Redesigning a minibinder for an acetolactate synthase subunit

The target is the small subunit of acetolactate synthase isozyme 2 from Marinobacter, or possibly one domain of it. The binding site combines the edge of a beta strand with the face of a neighbouring helix.

Target sequence: MNQVIPSSTTTSNRHVLHCRMQSEPAGLERLCRVVRVRGFRIAGMSVESSGEHFDIALTLEGSRSISMLQSQLLKLHTVGEVVLGAQQARSVA

Starting minibinder, 66 residues: QELRHPGYRVEAREEGDRGRFTLEFAPDVDKDRKERAFARAIARYLASDASAEEFIELFLAELAAQ

Predicted complex (target, then binder):
């Protein structure tokens, strides 16, 4: 069953993260692996290459602590910034 | 350049001399192979003189290699 969760208490299950990292070729695979190991699924990913950096927007699904994921991603030496985006699962209004 | 598939979508665009790459999934799709292929295709795009059109070919080649 492919049910959208329009209004329930599961509003923290879908997240957006914005990351800026060095444009190292293997870095994207490493970032995705960390996201998966921490128990999140990547629903979508946008990468903009601007010379020396990747600007990445990740749409993630998972019920674990997104703040913990943010901390783990910041530990990657190629990652400079990780910013939590607006919560995407709220359907009220 | 865009590839649309029942379970996912891949897009590549060039802005100036840099690229913008998007991967999106339908719900309940196994994403690991596509994520890996996407990241590897970006790596090959940056290491070569590939165009946005060639990015789609790189992605498909990486996906097939898995």
């Amino acid at each position: 069953m492919n049910q959208v969760i329009p209004s329930s208490t599961t509003t923290s299950n879908r997240h957006v993260l914005h990351c800026r990292m060095q444009s190292e070729p293997a870095g994207l695979e490493r970032l995705c692996r960390v996201v998966r190991v921490r128990g999140f699924r990547i629903a979508g990913m946008s990468v903009e290459s601007s010379g020396e950096h990747f600007d990445i927007a990740l749409t993630l699904e998972g019920s674990r602590s997104i703040s913990m994921l943010q901390s783990q991603l910041l530990k990657l030496h190629t990652v400079g910034e990780v910013v939590l985006g607006a919560q995407q699962a709220r359907s009220v209004a | 350049q865009e590839l649309r598939h029942p379970g996912y979508r891949v897009e590549a665009r060039e802005e100036g001399d840099r690229g913008r790459f998007t991967l999106e999934f339908a719900p309940d799709v196994d994403k690991d192979r596509k994520e890996r292929a996407f990241a590897r295709a970006i790596a090959r795009y940056l290491a070569s003189d590939a165009s946005a059109e060639e990015f789609i070919e790189l992605f498909l080649a990486e996906l097939a290699a898995q």

The binder's third strand pairs with the target's strand edge, while its first helix lies against the target's helix. The structures are computed rather than measured, and every gain, loss or neutral result is likewise a computational estimate. Each step mutates the baseline, the best design so far, and is compared with it. Residues belong to the binder unless labelled as the target's.

1. Q: Leu23, in the pairing strand, shares a backbone hydrogen bond with target Met45. What does phenylalanine in place of Leu23 do? A: It brings a predicted loss, so the baseline stays. The model cannot place this variant reliably; perhaps the larger ring fits poorly beside the paired strands.

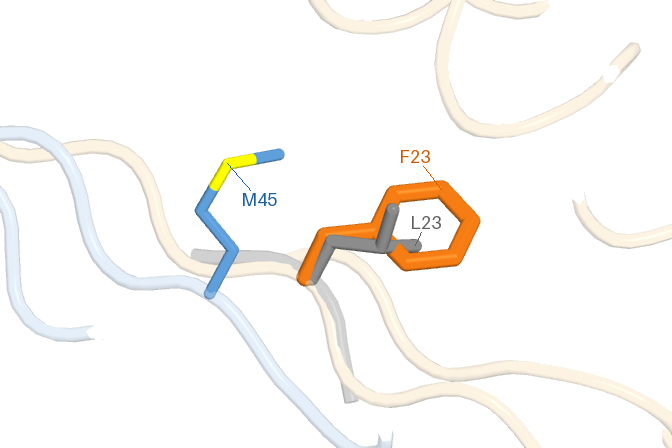
Phenylalanine in place of Leu23 near target Met45, with the old side chain gray, the new one orange and the target blue. Throughout, dashed lines are the polar contacts of just the one model drawn; the text follows the consensus of the predictions, so the two can differ.

2. Q: Arg20 rests against target Glu48, Phe21 pairs with the backbone of target Val47, and Leu46 touches target Phe54. What about alanine in place of Arg20, leucine in place of Phe21 and aspartate in place of Leu46? A: The variant is less likely to bind, by the model, and is dropped. No dependable complex emerges. A charge beside target Phe54 could be costly, but the mutations cannot be judged separately.

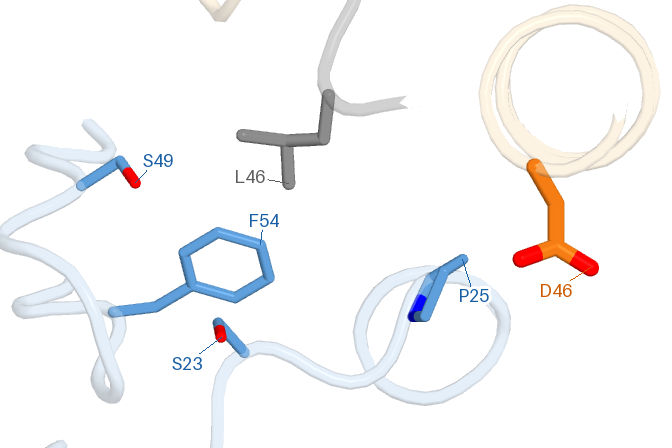
Aspartate in place of Leu46, overlaid on the baseline pose, with target Ser23, Pro25, Ser49 and Phe54.

3. Q: Ala26 sits in the loop after the pairing strand, without consistent target contact. Does proline in place of Ala26 matter? A: Yes, it gives a predicted loss and is discarded. The binding position becomes uncertain. Proline restricts the backbone and removes its amide hydrogen, which may disturb this loop.

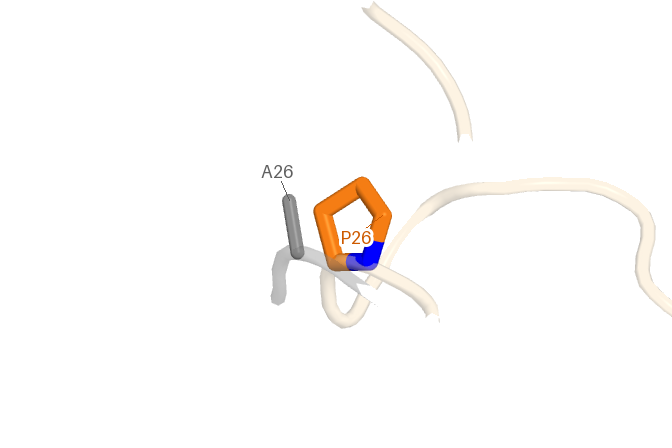
Proline in place of Ala26, with no target residue near enough to draw.

4. Q: Phe21 pairs with target Val47; on the helix, Asp32 forms a salt bridge with target Arg36 and Phe38 touches target Met45. How do histidine in place of Phe21 and leucine in place of both Asp32 and Phe38 fare? A: A predicted loss leaves the baseline unchanged. There is no trustworthy arrangement to inspect, though replacing both phenylalanines plausibly weakens hydrophobic packing.

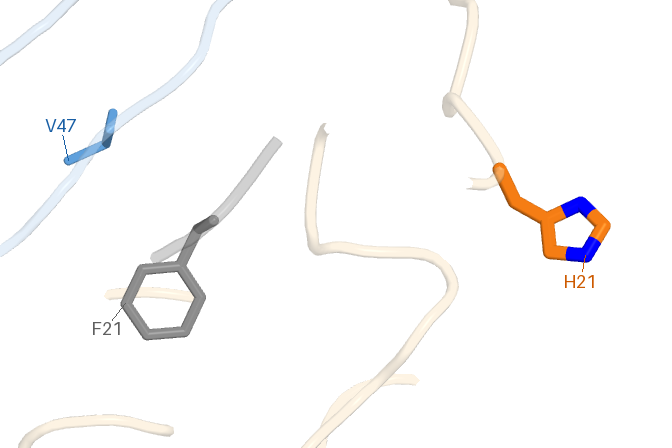
Histidine in place of Phe21, overlaid on the baseline pose, with target Val47.

5. Q: Arg20 touches target Glu48, loop residue Val29 grazes target Arg41, and Arg40 forms a salt bridge with target Glu29. What follows from isoleucine in place of Arg20, methionine in place of Val29 and phenylalanine in place of Arg40? A: The prediction is about level, and the baseline stays. Ile20 and Met29 keep similar contacts, Phe40 has no steady partner, and Ala26 gains a backbone hydrogen bond to target Arg41. The salt bridge may be dispensable, or its loss offset.

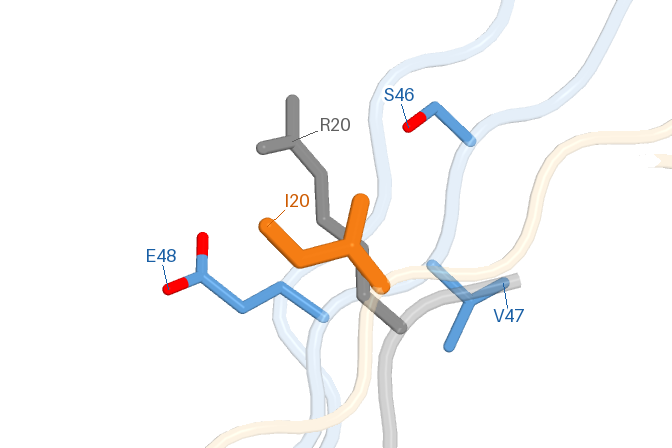
Isoleucine in place of Arg20, with target Ser46, Val47 and Glu48.

6. Q: Phe25 pairs with and rests on target Ala43, Phe38 touches target Met45, and the binder's Ala43 meets target Pro25. What happens with tyrosine in place of both Phe25 and Phe38, and methionine in place of Ala43? A: By the model, the variant is less likely to bind, and it is set aside. Its placement is unresolved. Added hydroxyls and a longer side chain might crowd these nonpolar contacts.

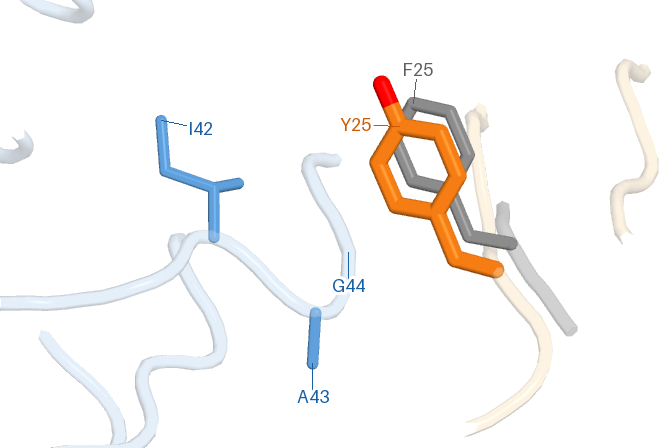
Tyrosine in place of Phe25, with target Ile42, Ala43 and Gly44.

7. Q: Arg18 touches target Ser50, Phe21 pairs with target Val47, Glu24 skims target Ala43 and Gly44, and Ile42 contacts target Leu28, Val47 and Phe54. What about methionine in place of both Arg18 and Glu24, glycine in place of Phe21 and leucine in place of Ile42? A: The set yields a predicted loss and is dropped. The model finds no convincing complex. Flexible glycine may loosen the pairing strand, though its effect is not isolated.

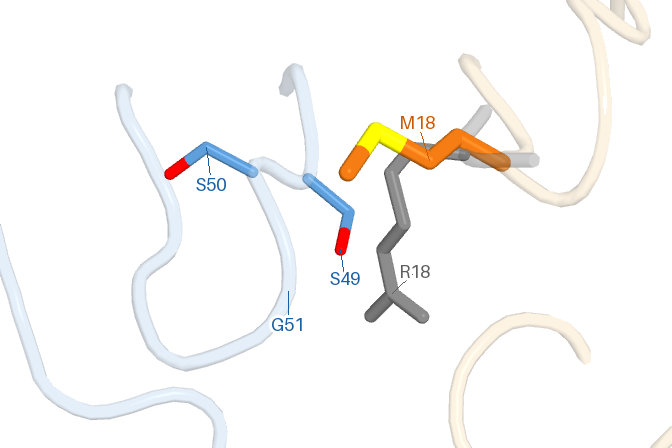
Methionine in place of Arg18, with target Ser49, Ser50 and Gly51.

8. Q: Glu15 lies near the similarly charged target Glu48, which Arg20 touches; Asp28 grazes target Arg41, and Asp32 bridges to target Arg36. What comes of arginine in place of Glu15, proline in place of Arg20 and glutamate in place of both Asp28 and Asp32? A: The predicted effect is roughly neutral, so none is kept. Glu32 touches target Arg36 without the salt bridge, and Gly19 stops pairing with target Ser49. Less repulsion at position 15 may balance these costs.

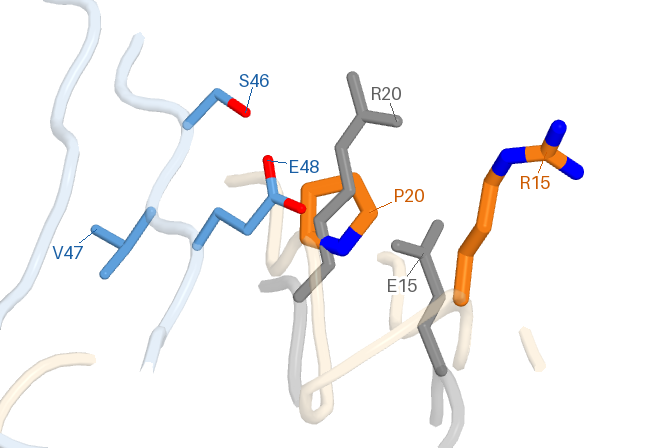
Proline in place of Arg20 and arginine in place of Glu15, with target Ser46, Val47 and Glu48.

9. Q: Gly19 pairs with target Ser49, Ala39 touches target Leu28 and Glu29, and loop residue Ala50 has no regular target partner. How do valine in place of both Gly19 and Ala39, and glycine in place of Ala50, fare? A: They give a predicted gain and form the new baseline. Both valines retain the earlier contacts, and Phe21 now nestles against target Val47, although some contacts elsewhere lapse. Valine may steady the strand at 19 and fill more space at 39; neither idea is tested alone.

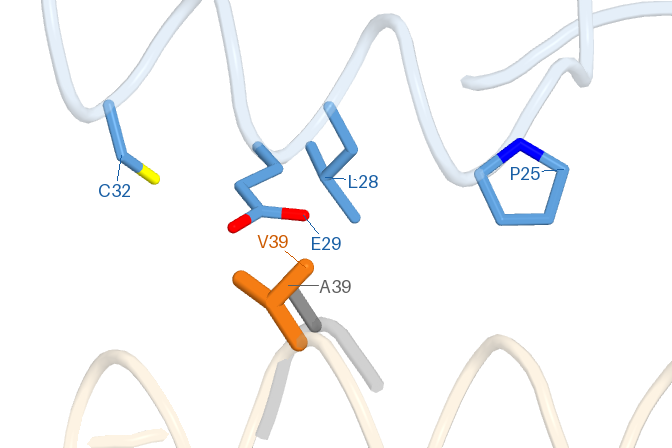
Valine in place of Ala39, with target Pro25, Leu28, Glu29 and Cys32.

10. Q: Glu15, on the second strand, still lies near target Glu48. What does aspartate in place of Glu15 do? A: Predicted binding is essentially unchanged, and Glu15 stays. The shorter side chain has no steady target contact, suggesting that this pairing of like charges costs little.

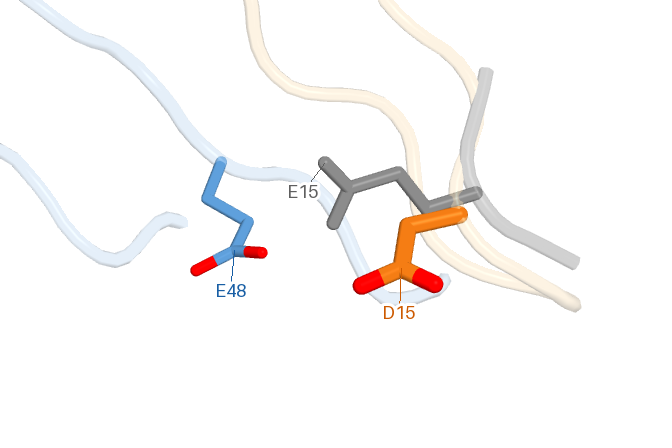
Aspartate in place of Glu15, with target Glu48.

11. Q: Lys31, on the first helix, forms a salt bridge with target Glu61 and sits near the positive target Arg41. What about glutamate in place of Lys31? A: The variant is far more likely to bind, by the model, and becomes the baseline. Glu31 itself has no consistent target contact, but the backbones of Ala26 and Val29 now hydrogen-bond to target Arg41, and Asp30 bridges to target Arg36. Removing the repulsion probably lets target Arg41 settle against the loop.

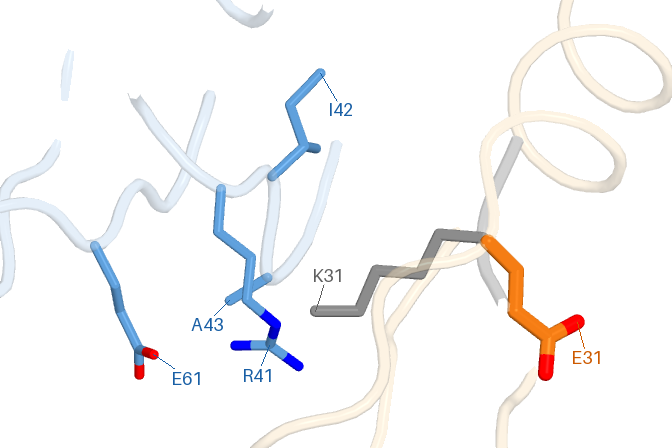
Glutamate in place of Lys31, with target Arg41, Ile42, Ala43 and Glu61.

12. Q: Phe38 lies against target Met45. What happens with isoleucine in place of Phe38? A: A large predicted loss follows, so Phe38 stays. Ile38 touches target Leu28 and Met45, but Val29 loses its hydrogen bond to target Arg41 and Asp30 its bridge to target Arg36. The smaller, branched side chain may seat the helix differently, disturbing the preceding loop.

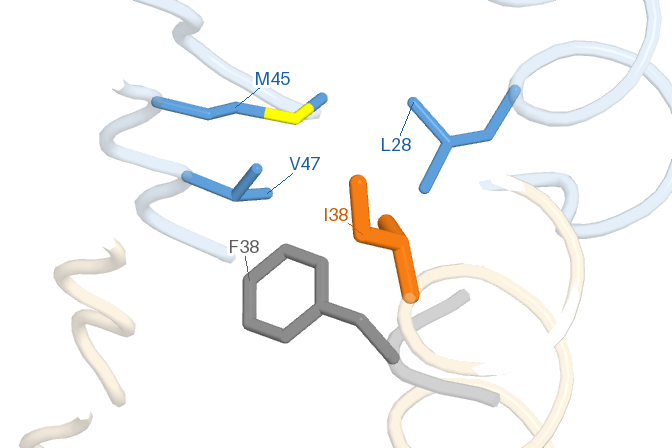
Isoleucine in place of Phe38, with target Leu28, Met45 and Val47.

13. Q: Glu24 skims target Ala43 and Gly44, Phe25 pairs with target Ala43, and Asp32 bridges to target Arg36. How do threonine in place of Glu24, tyrosine in place of Phe25 and glutamine in place of Asp32 fare? A: The model rates this variant less likely to bind, and it is dropped. Tyr25 adds a hydrogen bond to the backbone of target Ile42, and Glu31 bridges to target Arg41. However, the loop's hydrogen bonds to target Arg41 and the salt bridges from positions 30 and 32 to target Arg36 disappear, apparently a poor trade.

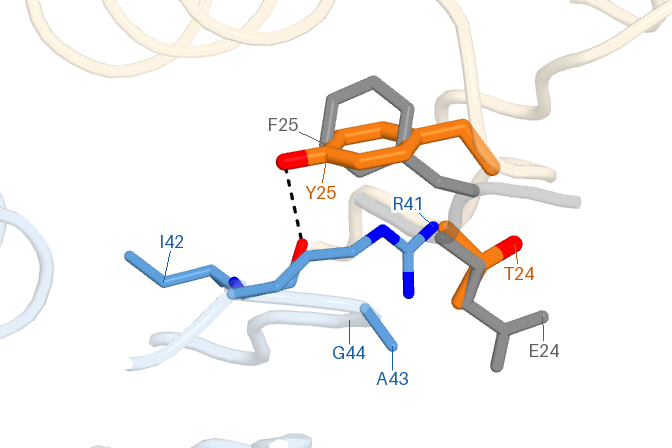
Tyrosine in place of Phe25 and threonine in place of Glu24, with target Arg41, Ile42, Ala43 and Gly44.

14. Q: Thr22 brushes target Met45 and Ser46. Asp32 and Glu35 both bridge to target Arg36, and Glu35 also touches target Ile42. What follows from valine in place of Thr22 and leucine in place of both Asp32 and Glu35? A: The result is a predicted gain, and all are carried forward. Leu32 leans on target Arg36, Leu35 meets target Cys32 and Ile42, and Val39 reaches target Met45. Hydrophobic packing may outweigh the lost salt bridges, and Val22 may favor the strand. Leu32 also appears in step 4, so a losing combination need not condemn each member.

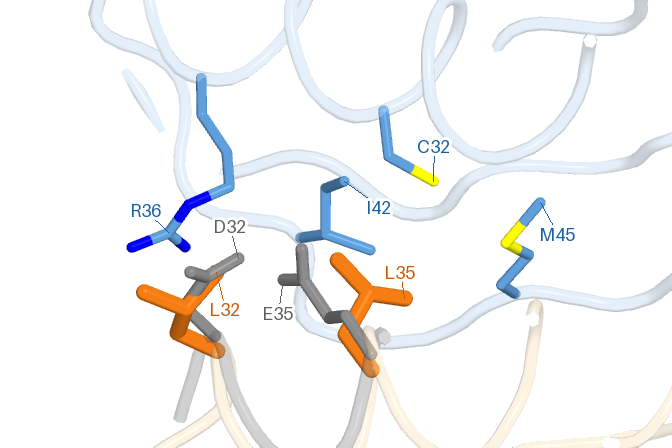
Leucine in place of both Glu35 and Asp32, with target Cys32, Arg36, Ile42 and Met45.

15. Q: Arg18 now bridges to target Glu48 and touches target Ser50, while Phe21 and Phe25 pair with and rest on target Val47 and Ala43, respectively. What about tyrosine in place of both Arg18 and Phe21, and arginine in place of Phe25? A: The variant is much less likely to bind, by the model, and is discarded. Tyr18 lacks the salt bridge, but the other contacts persist and hardly explain so large a drop. Polar groups at 21 and 25 may be costly to bury.

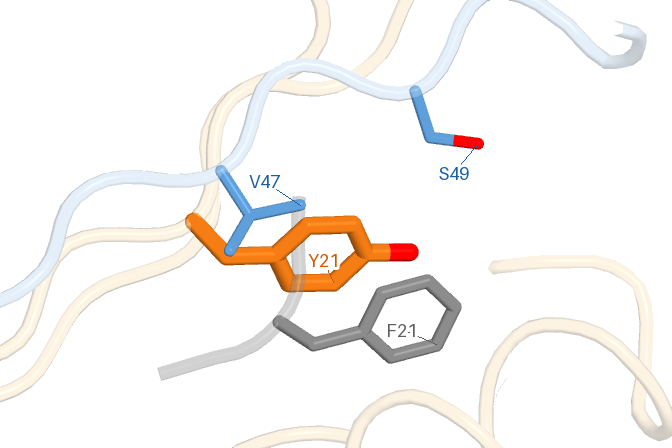
Tyrosine in place of Phe21, with target Val47 and Ser49.

16. Q: Val19 and Leu23 pair with target Ser49 and Met45, respectively, and in this baseline Arg40 bridges to target Glu29. What comes of asparagine in place of Val19, phenylalanine in place of Leu23 and tyrosine in place of Arg40? A: The predicted loss is large, and the baseline holds. Strand pairing survives and contacts with target Arg41 grow, but Tyr40 only grazes target Glu29, and Val39 leaves target Met45. Phe23 is a suspect given step 1, though asparagine also tends to suit strands less than valine.

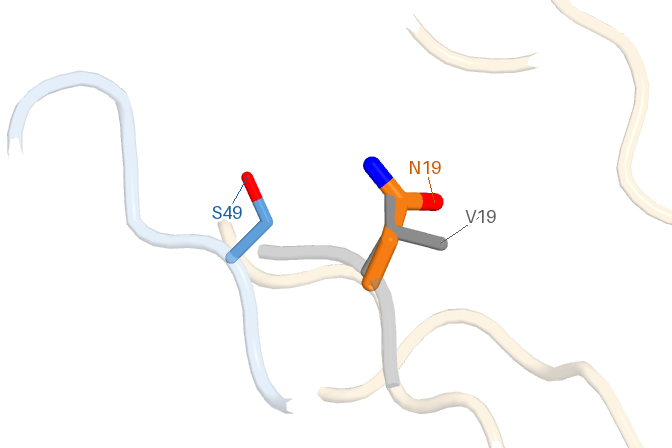
Asparagine in place of Val19, with target Ser49.

17. Q: Val39 touches target Leu28, Glu29 and Met45, whereas Ala12, Glu14 and Tyr45 have no steady target partners. How do valine in place of Ala12, lysine in place of Glu14, isoleucine in place of Val39 and methionine in place of Tyr45 fare? A: The variant is more likely to bind, by the model, and becomes the baseline. Ile39 contacts target Leu28, Glu29 and Cys32, and Glu31 gains a salt bridge with target Arg36. Isoleucine may fit the target helix more fully, though the other mutations could help through the binder's fold.

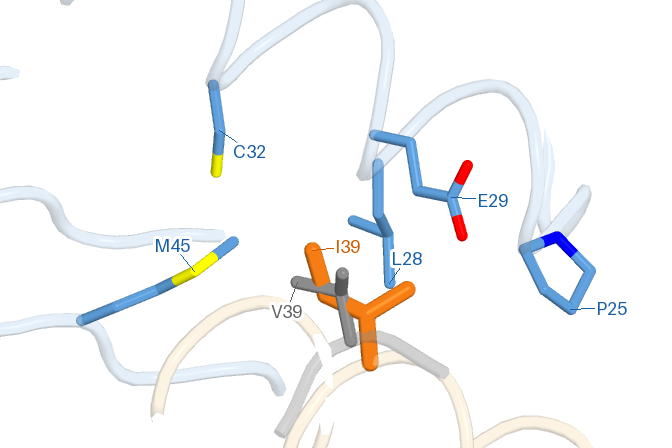
Isoleucine in place of Val39, with target Pro25, Leu28, Glu29, Cys32 and Met45.

The best design overall carries the mutations from steps 9, 11, 14 and 17. It shows a large predicted gain over the start, with a confidently modelled interface.

Final sequence: QELRHPGYRVEVRKEGDRVRFVLEFAPDVDELRKLRAFIRAIARMLASDGSAEEFIELFLAELAAQ

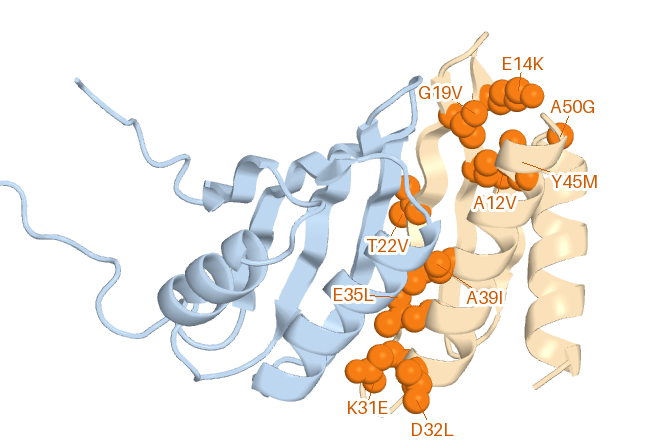
The whole final complex, with the target pale blue, the binder pale orange and side chains that differ from the start as orange spheres.

The predictions favor a strand whose positions 19, 21, 23 and 25 pair with the backbones of target Ser49, Val47, Met45 and Ala43. Valine at 19, leucine at 23 and phenylalanine at 21 and 25 suit this edge. Alongside it they favor a hydrophobic helix face: leucines at 32 and 35 against target Arg36 and Ile42, phenylalanine at 38 against target Met45, and a branched side chain at 39 against target Leu28, with the binder's Ile42, Ala43 and Leu46 extending the surface. Glutamate at 31 appears to let the loop backbone at 26 and 29 engage target Arg41.

On the evidence of single mutations, the predictions disfavor lysine at 31, phenylalanine at 23, proline at 26 and isoleucine at 38. They also lean against polar replacements at 21, 25 and 46, although those appear only in combinations.